User: The target is the alkaline proteinase inhibitor/outer membrane lipoprotein Omp19 domain-containing protein of Histidinibacterium lentulum, or possibly one domain of it: MAQPVAGAPPQGTAPAPASLQERLSGSRLDLREQGGDAEPMTMLLNADGTSQTSVAGLTLTARWQATGDQLCQTDVRFMGMPSDDPSPQCVRVAVSGDRITMTGPGSDGDPETMTGTITPL

The starting binder is a nanobody: QVQLVESGGGLVQAGGSLRLACIASGRIDSSYVMAWFRQAPGKEREFVAAIFLSNGTTYYGESVKGRFTISRDNAKNTVYLQMNRLKPEDTAVYFCAALDPGKVLRDPLDFRFFWGQGTQVTVSS

Predicted complex (target, then binder):
């Protein structure tokens, strides 16, 4: 139940940082594992809800959505080959300015962490 | 753990052909993707070709499409790259790579390749 203050015209205020969805929509993420030897990762999060993740020139495409502090991908295709598993694949995300930290569930239950930058597409 | 060993590199004149091989060993199965990459001096590594071991589906980089063919021999755990109509700009170290796409699908941050040592291809004009 939010109501404008009576008697004053609404002021144009830059919106507060919106949902994670709004923050990441139309962005490029450049990600690296800290201290590890994993190849760098680029994610494109298009405003139309499609994504492309590239590592060493190989690509994974998906539909993406962010809710709360999670970024989830569905309809995943690796080099065009669809996944057998329809479940969303989600990572936890923290954003500070143009820096992003992403934490996956870990293939053996030990979460791995990627950090990097957010830039506009 | 997966180990990859490349062979078949060498010196060839422009217009010639070479066939590279990559023998895989260790914990590799038919769910893996095998790929070739190349890196010329002072340039970033470039995707060349990939093949899904499960069904033989292939993918090619634009610069090699129509000239290079990736193929597999599952009985030998070997992937080949037939390189025809070679050009001087194909000169590079060629790397074999392997990826388990199931890991990426369970954890998109677990996008890890196994790499071979590389084999040099030099195309003279």
């Amino acid at each position: 139940m939010a109501q404008p203050v009576a008697g004053a015209p609404p002021q144009g205020t830059a919106p507060a940082p919106a949902s994670l969805q709004e923050r990441l929509s139309g962005s490029r993420l450049d990600l690296r594992e800290q201290g590890g030897d994993a190849e760098p990762m680029t994610m494109l999060l298009n405003a139309d809800g499609t994504s492309q993740t590239s590592v060493a020139g190989l690509t994974l495409t998906a539909r993406w959505q962010a809710t709360g502090d999670q970024l989830c991908q569905t309809d995943v295709r690796f080099m065009g080959m669809p996944s057998d598993d329809p479940s969303p694949q989600c990572v936890r995300v923290a954003v500070s300015g143009d820096r992003i930290t992403m934490t996956g569930p870990g293939s053996d239950g030990d979460p791995e962490t990627m950090t990097g930058t957010i830039t506009p597409l | 753990q997966v180990q990859l060993v490349e062979s078949g590199g060498g010196l060839v004149q422009a217009g010639g052909s070479l066939r590279l091989a990559c023998i895989a060993s260790g914990r590799i199965d038919s769910s893996y993707v095998m790929a070739w990459f190349r890196q010329a001096p002072g340039k970033e590594r470039e995707f060349v070709a990939a093949i899904f071991l499960s069904n033989g589906t292939t993918y090619y980089g634009e610069s090699v499409k129509g000239r290079f063919t990736i193929s597999r021999d599952n009985a030998k755990n070997t992937v080949y790259l037939q390189m025809n109509r070679l050009k001087p700009e194909d000169t590079a170290v060629y790397f074999c790579a392997a990826l388990d796409p199931g890991k990426v699908l369970r954890d998109p941050l677990d996008f890890r390749f196994f790499w071979g040592q590389g084999t040099q291809v030099t195309v003279s004009s």

Where does it sit?

Expert: Numbering each chain sequentially, the binder's CDR3 lies across target strands bearing V55, L58, V91 and M114, with the acidic E33, E39 and E112 nearby. CDR2 meets the target loop carrying F78, M79 and M81. All structures and binding effects here come from computation, not measurement. Each mutant is compared with the template, the best design so far.

User: Judge the mutant with Y59F, L99P and P108G. Does predicted binding drop?

Expert: Yes, sharply. In the template, the binder's Y59 hydrogen-bonds to the backbone of target M79, while its L99 and P108 rest on target F78 and V91. Losing the hydroxyl or altering CDR3's flexibility could matter, but the mutant has no reliable pose to show which.

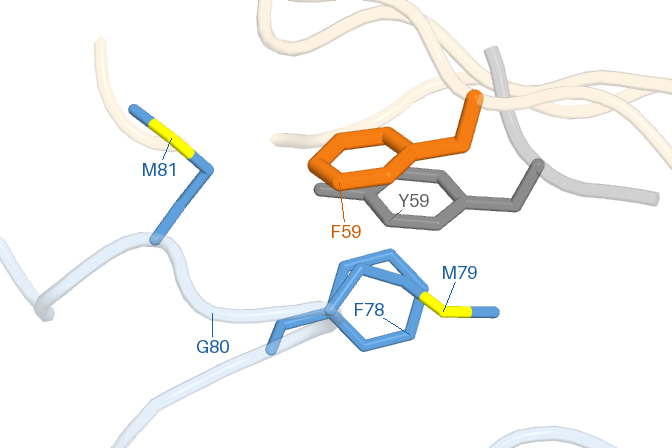
Y59F near target F78, M79 and M81, with the old side chain gray, the new one orange and target residues blue. Here and below, any dashes link polar atoms that lie close in one sampled model; some don't hold up in repeat predictions, and the text doesn't count them.

User: Following D107N and R112K, how does the mutant compare with the template?

Expert: It is predicted to bind comparably, so the template stays. The binder's N107 removes a negative charge near target E112 and hydrogen-bonds to the backbone of target P105 instead of G106. Its K112 keeps the salt bridge to target E33 and adds one to E112. The charges look better matched, yet bring no clear gain.

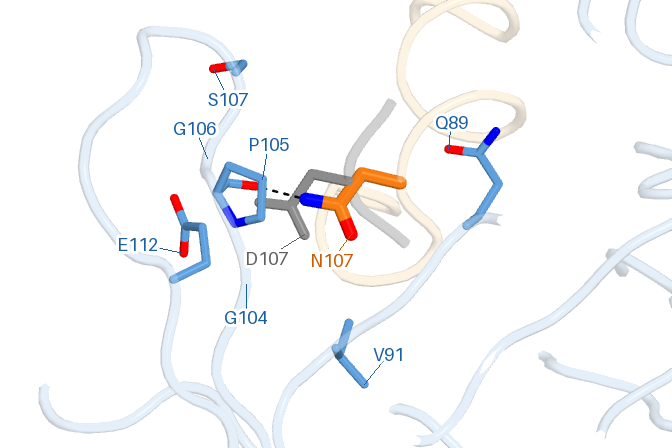
D107N beside target P105, G106 and E112.

User: Predict the consequence of L99W and R112L for target engagement.

Expert: Weaker engagement is expected. The binder's W99 reaches target L58 as well as F78, but its L112 gives up the salt bridge to target E33 and finds no lasting partner. The lost charge is a plausible cause, though the bulky tryptophan may contribute.

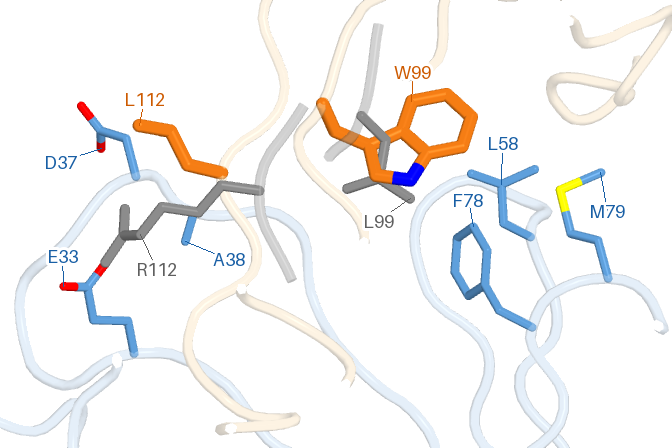
L99W and R112L with target E33, L58 and F78.

User: True or false: L99R, P101Y, D110R and F111M weaken predicted binding.

Expert: True, it is predicted to weaken. The template's L99, P101 and F111 all lie against target F78, and its D110 hydrogen-bonds to target S107. A charge at binder position 99 may suit that greasy patch poorly, but the mutant's placement is too uncertain to tell.

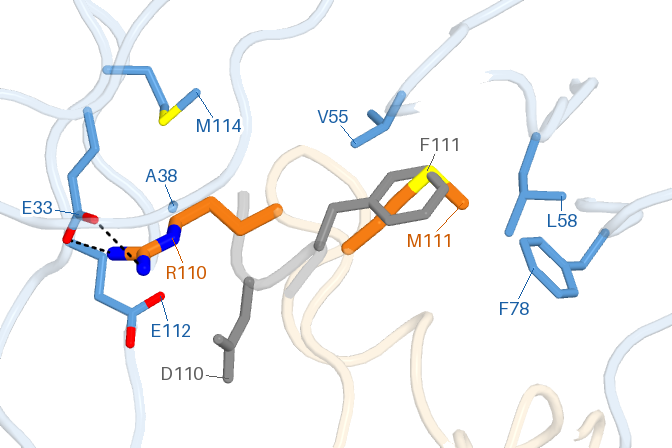
F111M and D110R with target V55, L58, F78 and E112.

User: Weaker or stronger in the prediction: the binder with N55L, D110Y and F113Y?

Expert: Weaker, by prediction. The binder's Y110 leans on target S107 and E112 but loses the hydrogen bond to S107. Its Y113 touches only target L58, where phenylalanine also covered V55 and A56, perhaps because a hydroxyl fits badly there. Binder position 55 loses only a faint contact with target M81.

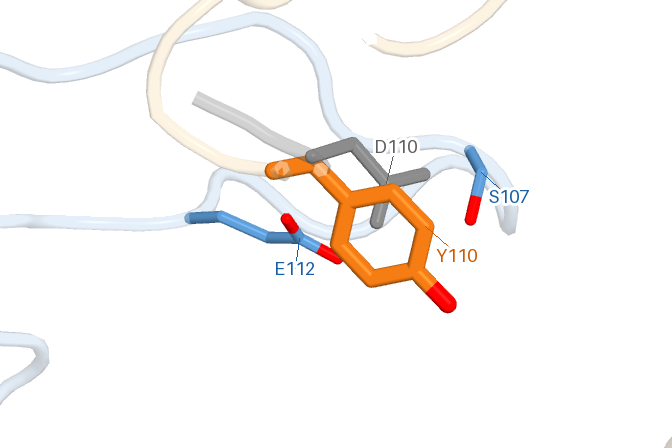
D110Y beside target S107 and E112.

User: Would the mutant with L105T, D110H and F111I be expected to bind less well than the template?

Expert: No, comparable binding is expected, and the template stays. The binder's T105 touches target V76 but drops a backbone hydrogen bond to Q89. Its H110 trades the bond to target S107 for one to E112's backbone. Its I111 leaves target L58 and F78 but gains L60 and a backbone bond to E39. Gains and losses may cancel.

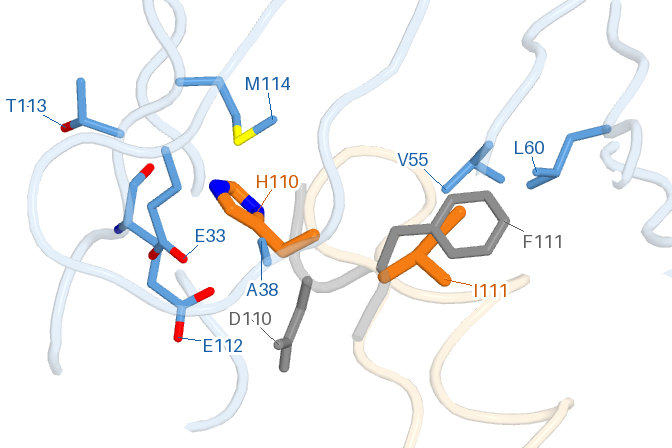
F111I and D110H with target V55, L60, E112 and M114.

User: Judge F52N, N55E, R106V and P108Q together. Does modelled binding drop?

Expert: Yes, it drops, and the pose shifts. The binder's F52 covered target F78, M79 and M81, whereas N52 just grazes M81. Its Q108 leaves target V91, and its E55 has no steady partner. Binder V106 gains target L60, Q73 and a backbone bond to Q89, apparently too little to offset the lost nonpolar packing.

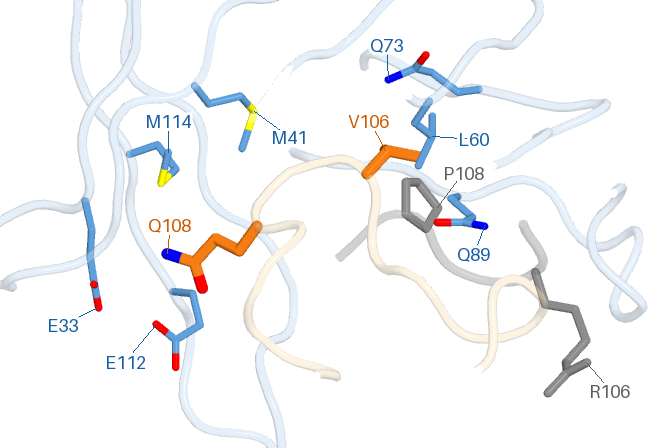
R106V and P108Q with target L60, Q73, Q89 and E112, the old binder overlaid on the new pose.

User: Following L105Y and P108V, how does the mutant compare?

Expert: It is predicted to bind far better and becomes the template. The binder's Y105 extends from target S83 onto V76, F78 and P82, and hydrogen-bonds to M81's backbone. Its V108 moves from target V91 to T53 and L60. Both V108 and binder V104 gain backbone hydrogen bonds to target Q89. Valine has the backbone NH that proline lacks, which may help CDR3 fasten to that strand.

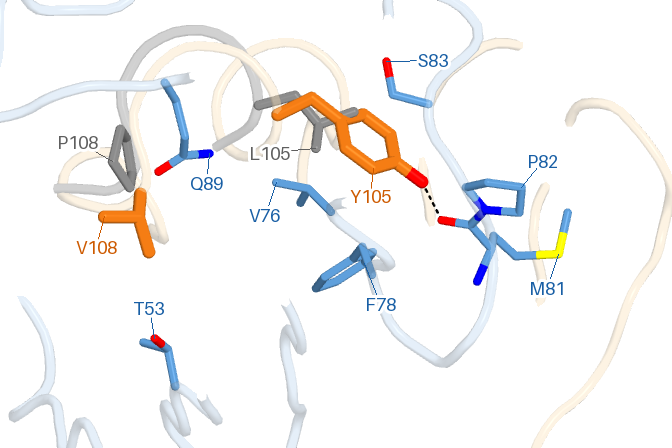
L105Y and P108V with target T53, V76, F78, M81 and Q89.

User: Predict the consequence of P101A, K103A and Y105L.

Expert: Little change in engagement is expected, so none is kept. The binder's A101 still touches target F78, while its A103 loses target S107. Its L105 covers much the same loop as tyrosine, without the bond to target M81. That hints that the earlier gain owes more to binder V108.

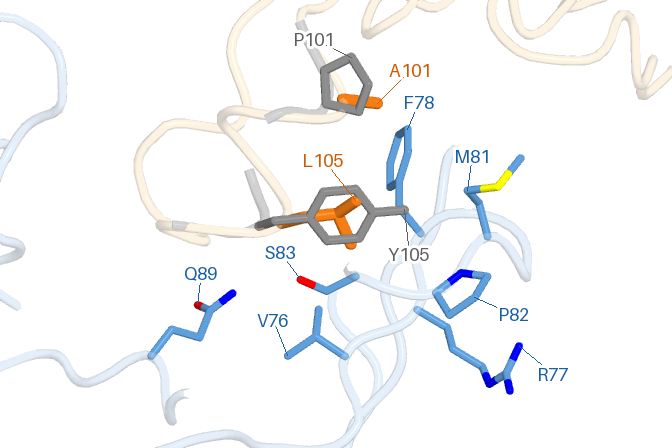
Y105L and P101A with target V76, R77, F78 and P82.

User: True or false: P101A, Y105L, D110E and R112K weaken predicted binding.

Expert: False, predicted binding strengthens, and all four enter the template. The binder's A101 stays on target F78, and its L105 narrows to V76 and S83. Its K112 bridges target E33 and E112 as arginine did, and now also packs against E112. Its E110 loses the hydrogen bond to target S107 and lies against E112 despite their like charges. The first two edits also appear in the previous mutant, which points toward the last two or to keeping binder K103, though the contacts offer no clear reason.

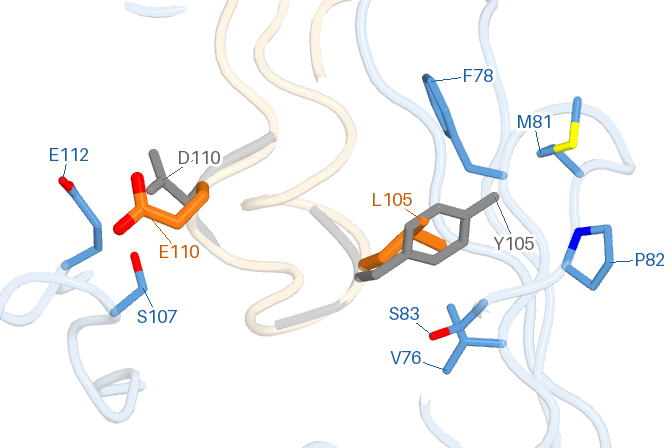
Y105L and D110E with target V76, S83, S107 and E112.

User: Weaker or stronger, as modelled: the binder with Y59G, E110R and F111L?

Expert: Much weaker in the prediction. The binder's R110 turns a like-charge pairing with target E112 into a salt bridge. However, its G59 loses the hydrogen bond and most packing with target M79, and its L111 keeps target V55 and F78 but not T53 or L58. Losing both rings probably outweighs the new charge pair.

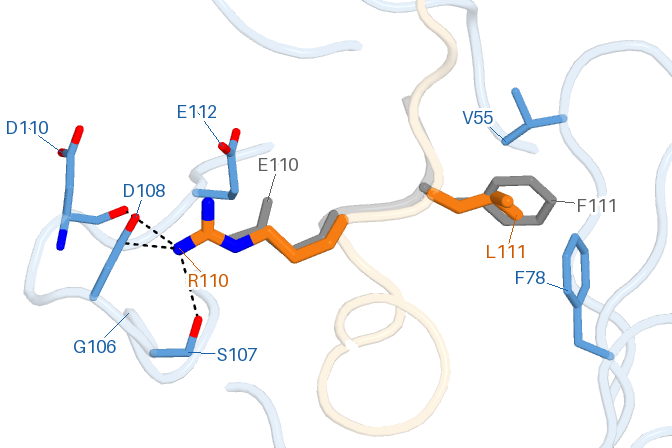
F111L and E110R with target V55, F78, D110 and E112.

User: Is the mutant with V33Y and F52L predicted to bind less well?

Expert: Yes, far weaker binding is predicted, in a different pose. The binder's V33 and F52 both sat against target F78. Now its Y33 meets target M81 and P82, and its L52 holds nothing steadily. Added bulk at one position or the missing ring at the other may unseat the target loop.

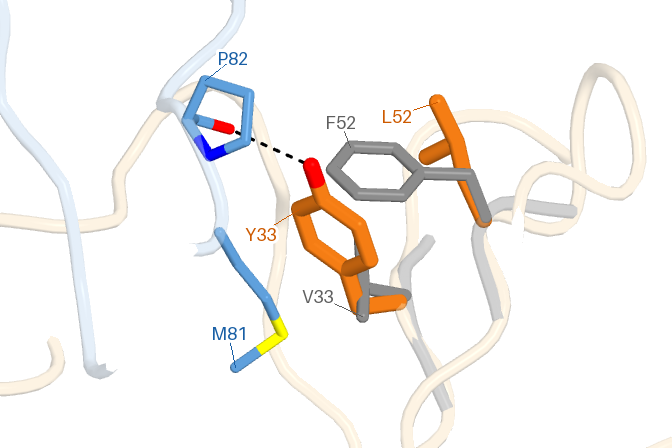
V33Y and F52L with target M81 and P82, the old binder overlaid on the new pose.

User: Judge R106K with F113R. Does predicted binding drop?

Expert: Yes, steeply, and the pose shifts. Binder position 106 only brushes target Q89 with either side chain. The binder's F113 lay on target V55, A56 and L58, which R113 abandons, and its Y59 loses the bond to target M79. A charge facing that nonpolar patch is the likelier culprit.

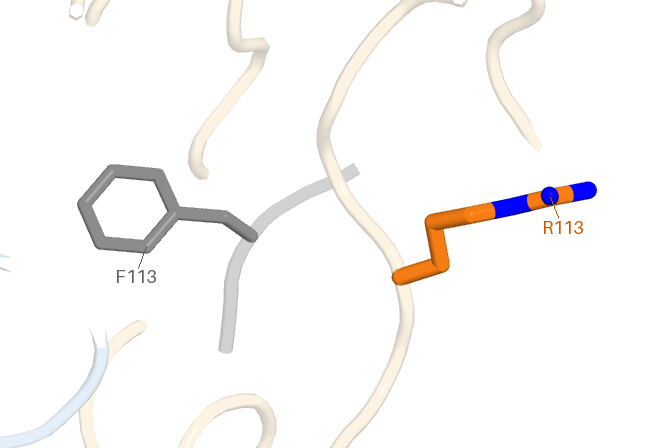
F113R, with the old binder overlaid on the new pose and no target residue near enough to draw.

User: Following L99V, D107N and F113L, how does the mutant compare?

Expert: It is predicted to bind better and becomes the template. The binder's V99 keeps target F78, and its L113 keeps V55 and L58 while releasing A56. Its N107 replaces packing on target P105 with a hydrogen bond to that residue's backbone. Binder V104 now reaches target F78, and binder V108 swaps target L60 for M41. Smaller nonpolar side chains may let CDR3 settle better, but no edit is isolated.

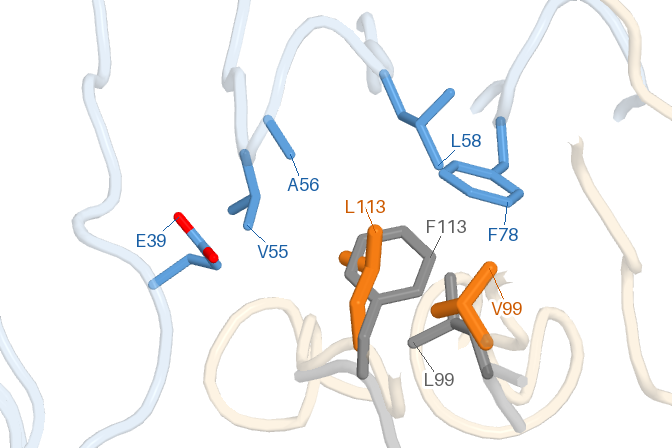
F113L and L99V with target V55, A56, L58 and F78.

User: Predict the consequence of A101P and V108P.

Expert: Far weaker engagement is expected. The binder's P101 touches target F78 as alanine did. Its P108, though, loses valine's packing on target M41 and T53, and the backbone bonds from binder positions 108 and 104 to target Q89 both vanish. This supports the inference that position 108 needs a free NH.

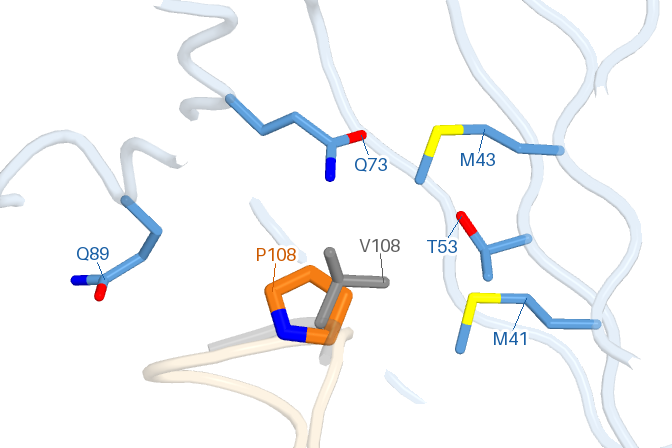
V108P with target M41, T53, Q73 and Q89.

User: True or false: S54E and L105M weaken predicted binding.

Expert: False; it barely shifts, and the template stays. The binder's E54 loses only a glancing contact with target M81. Its M105 lets go of target R77 and P82 but keeps V76, F78, S83 and the backbone bond to Q89, so this position seems tolerant.

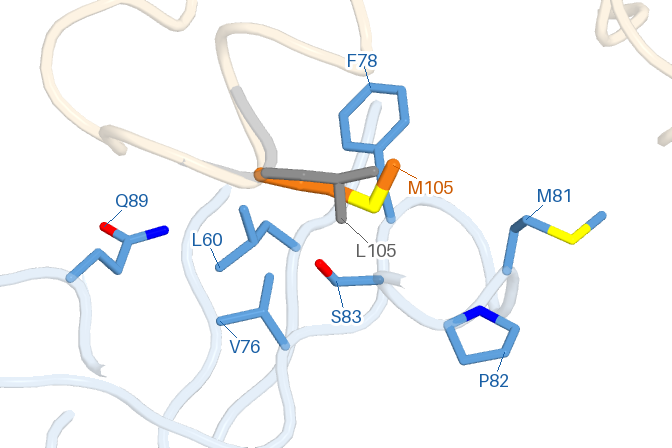
L105M with target V76, F78, S83 and Q89.

User: Which design is best overall?

Expert: The one carrying L99V, P101A, D107N, P108V, D110E, R112K and F113L. It has a confidently modelled interface and is predicted to bind far better than the start: QVQLVESGGGLVQAGGSLRLACIASGRIDSSYVMAWFRQAPGKEREFVAAIFLSNGTTYYGESVKGRFTISRDNAKNTVYLQMNRLKPEDTAVYFCAAVDAGKVLRNVLEFKLFWGQGTQVTVSS

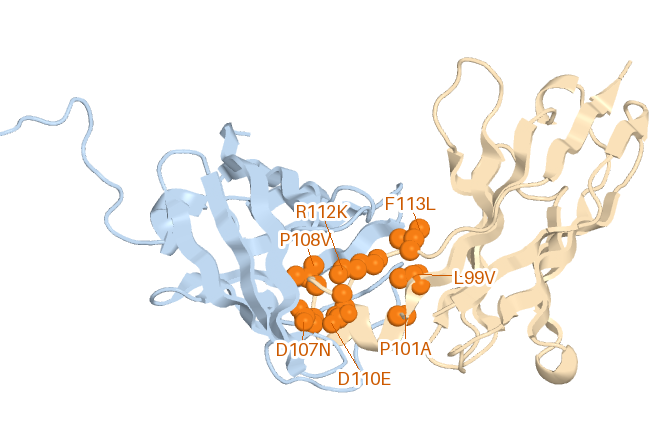
The final complex, target pale blue and binder pale orange, with side chains that differ from the start as orange spheres.

User: What does this target want from a binder?

Expert: The predictions favor nonpolar cover for target F78, M79 and M81, from the binder's F52, Y59 and compact side chains at 33, 99 and 101. They favor backbone hydrogen bonds to target Q89 from binder positions 104, 105 and 108, with valine at 108. The target's V55 and L58 suit phenylalanine at binder 111 and leucine or phenylalanine at 113, while binder L109, never varied, covers target V91, M102 and M114. A positive side chain at binder 112 pairs with target E33 and E112. Binder 105 accepts leucine, methionine or tyrosine.

The predictions disfavor proline at binder 108, arginine at 113, removing the charge at 112, and replacing F52 or Y59. An added salt bridge from binder 110 does not appear to make up for lost packing. Every mutant combines edits, so these preferences remain inferences.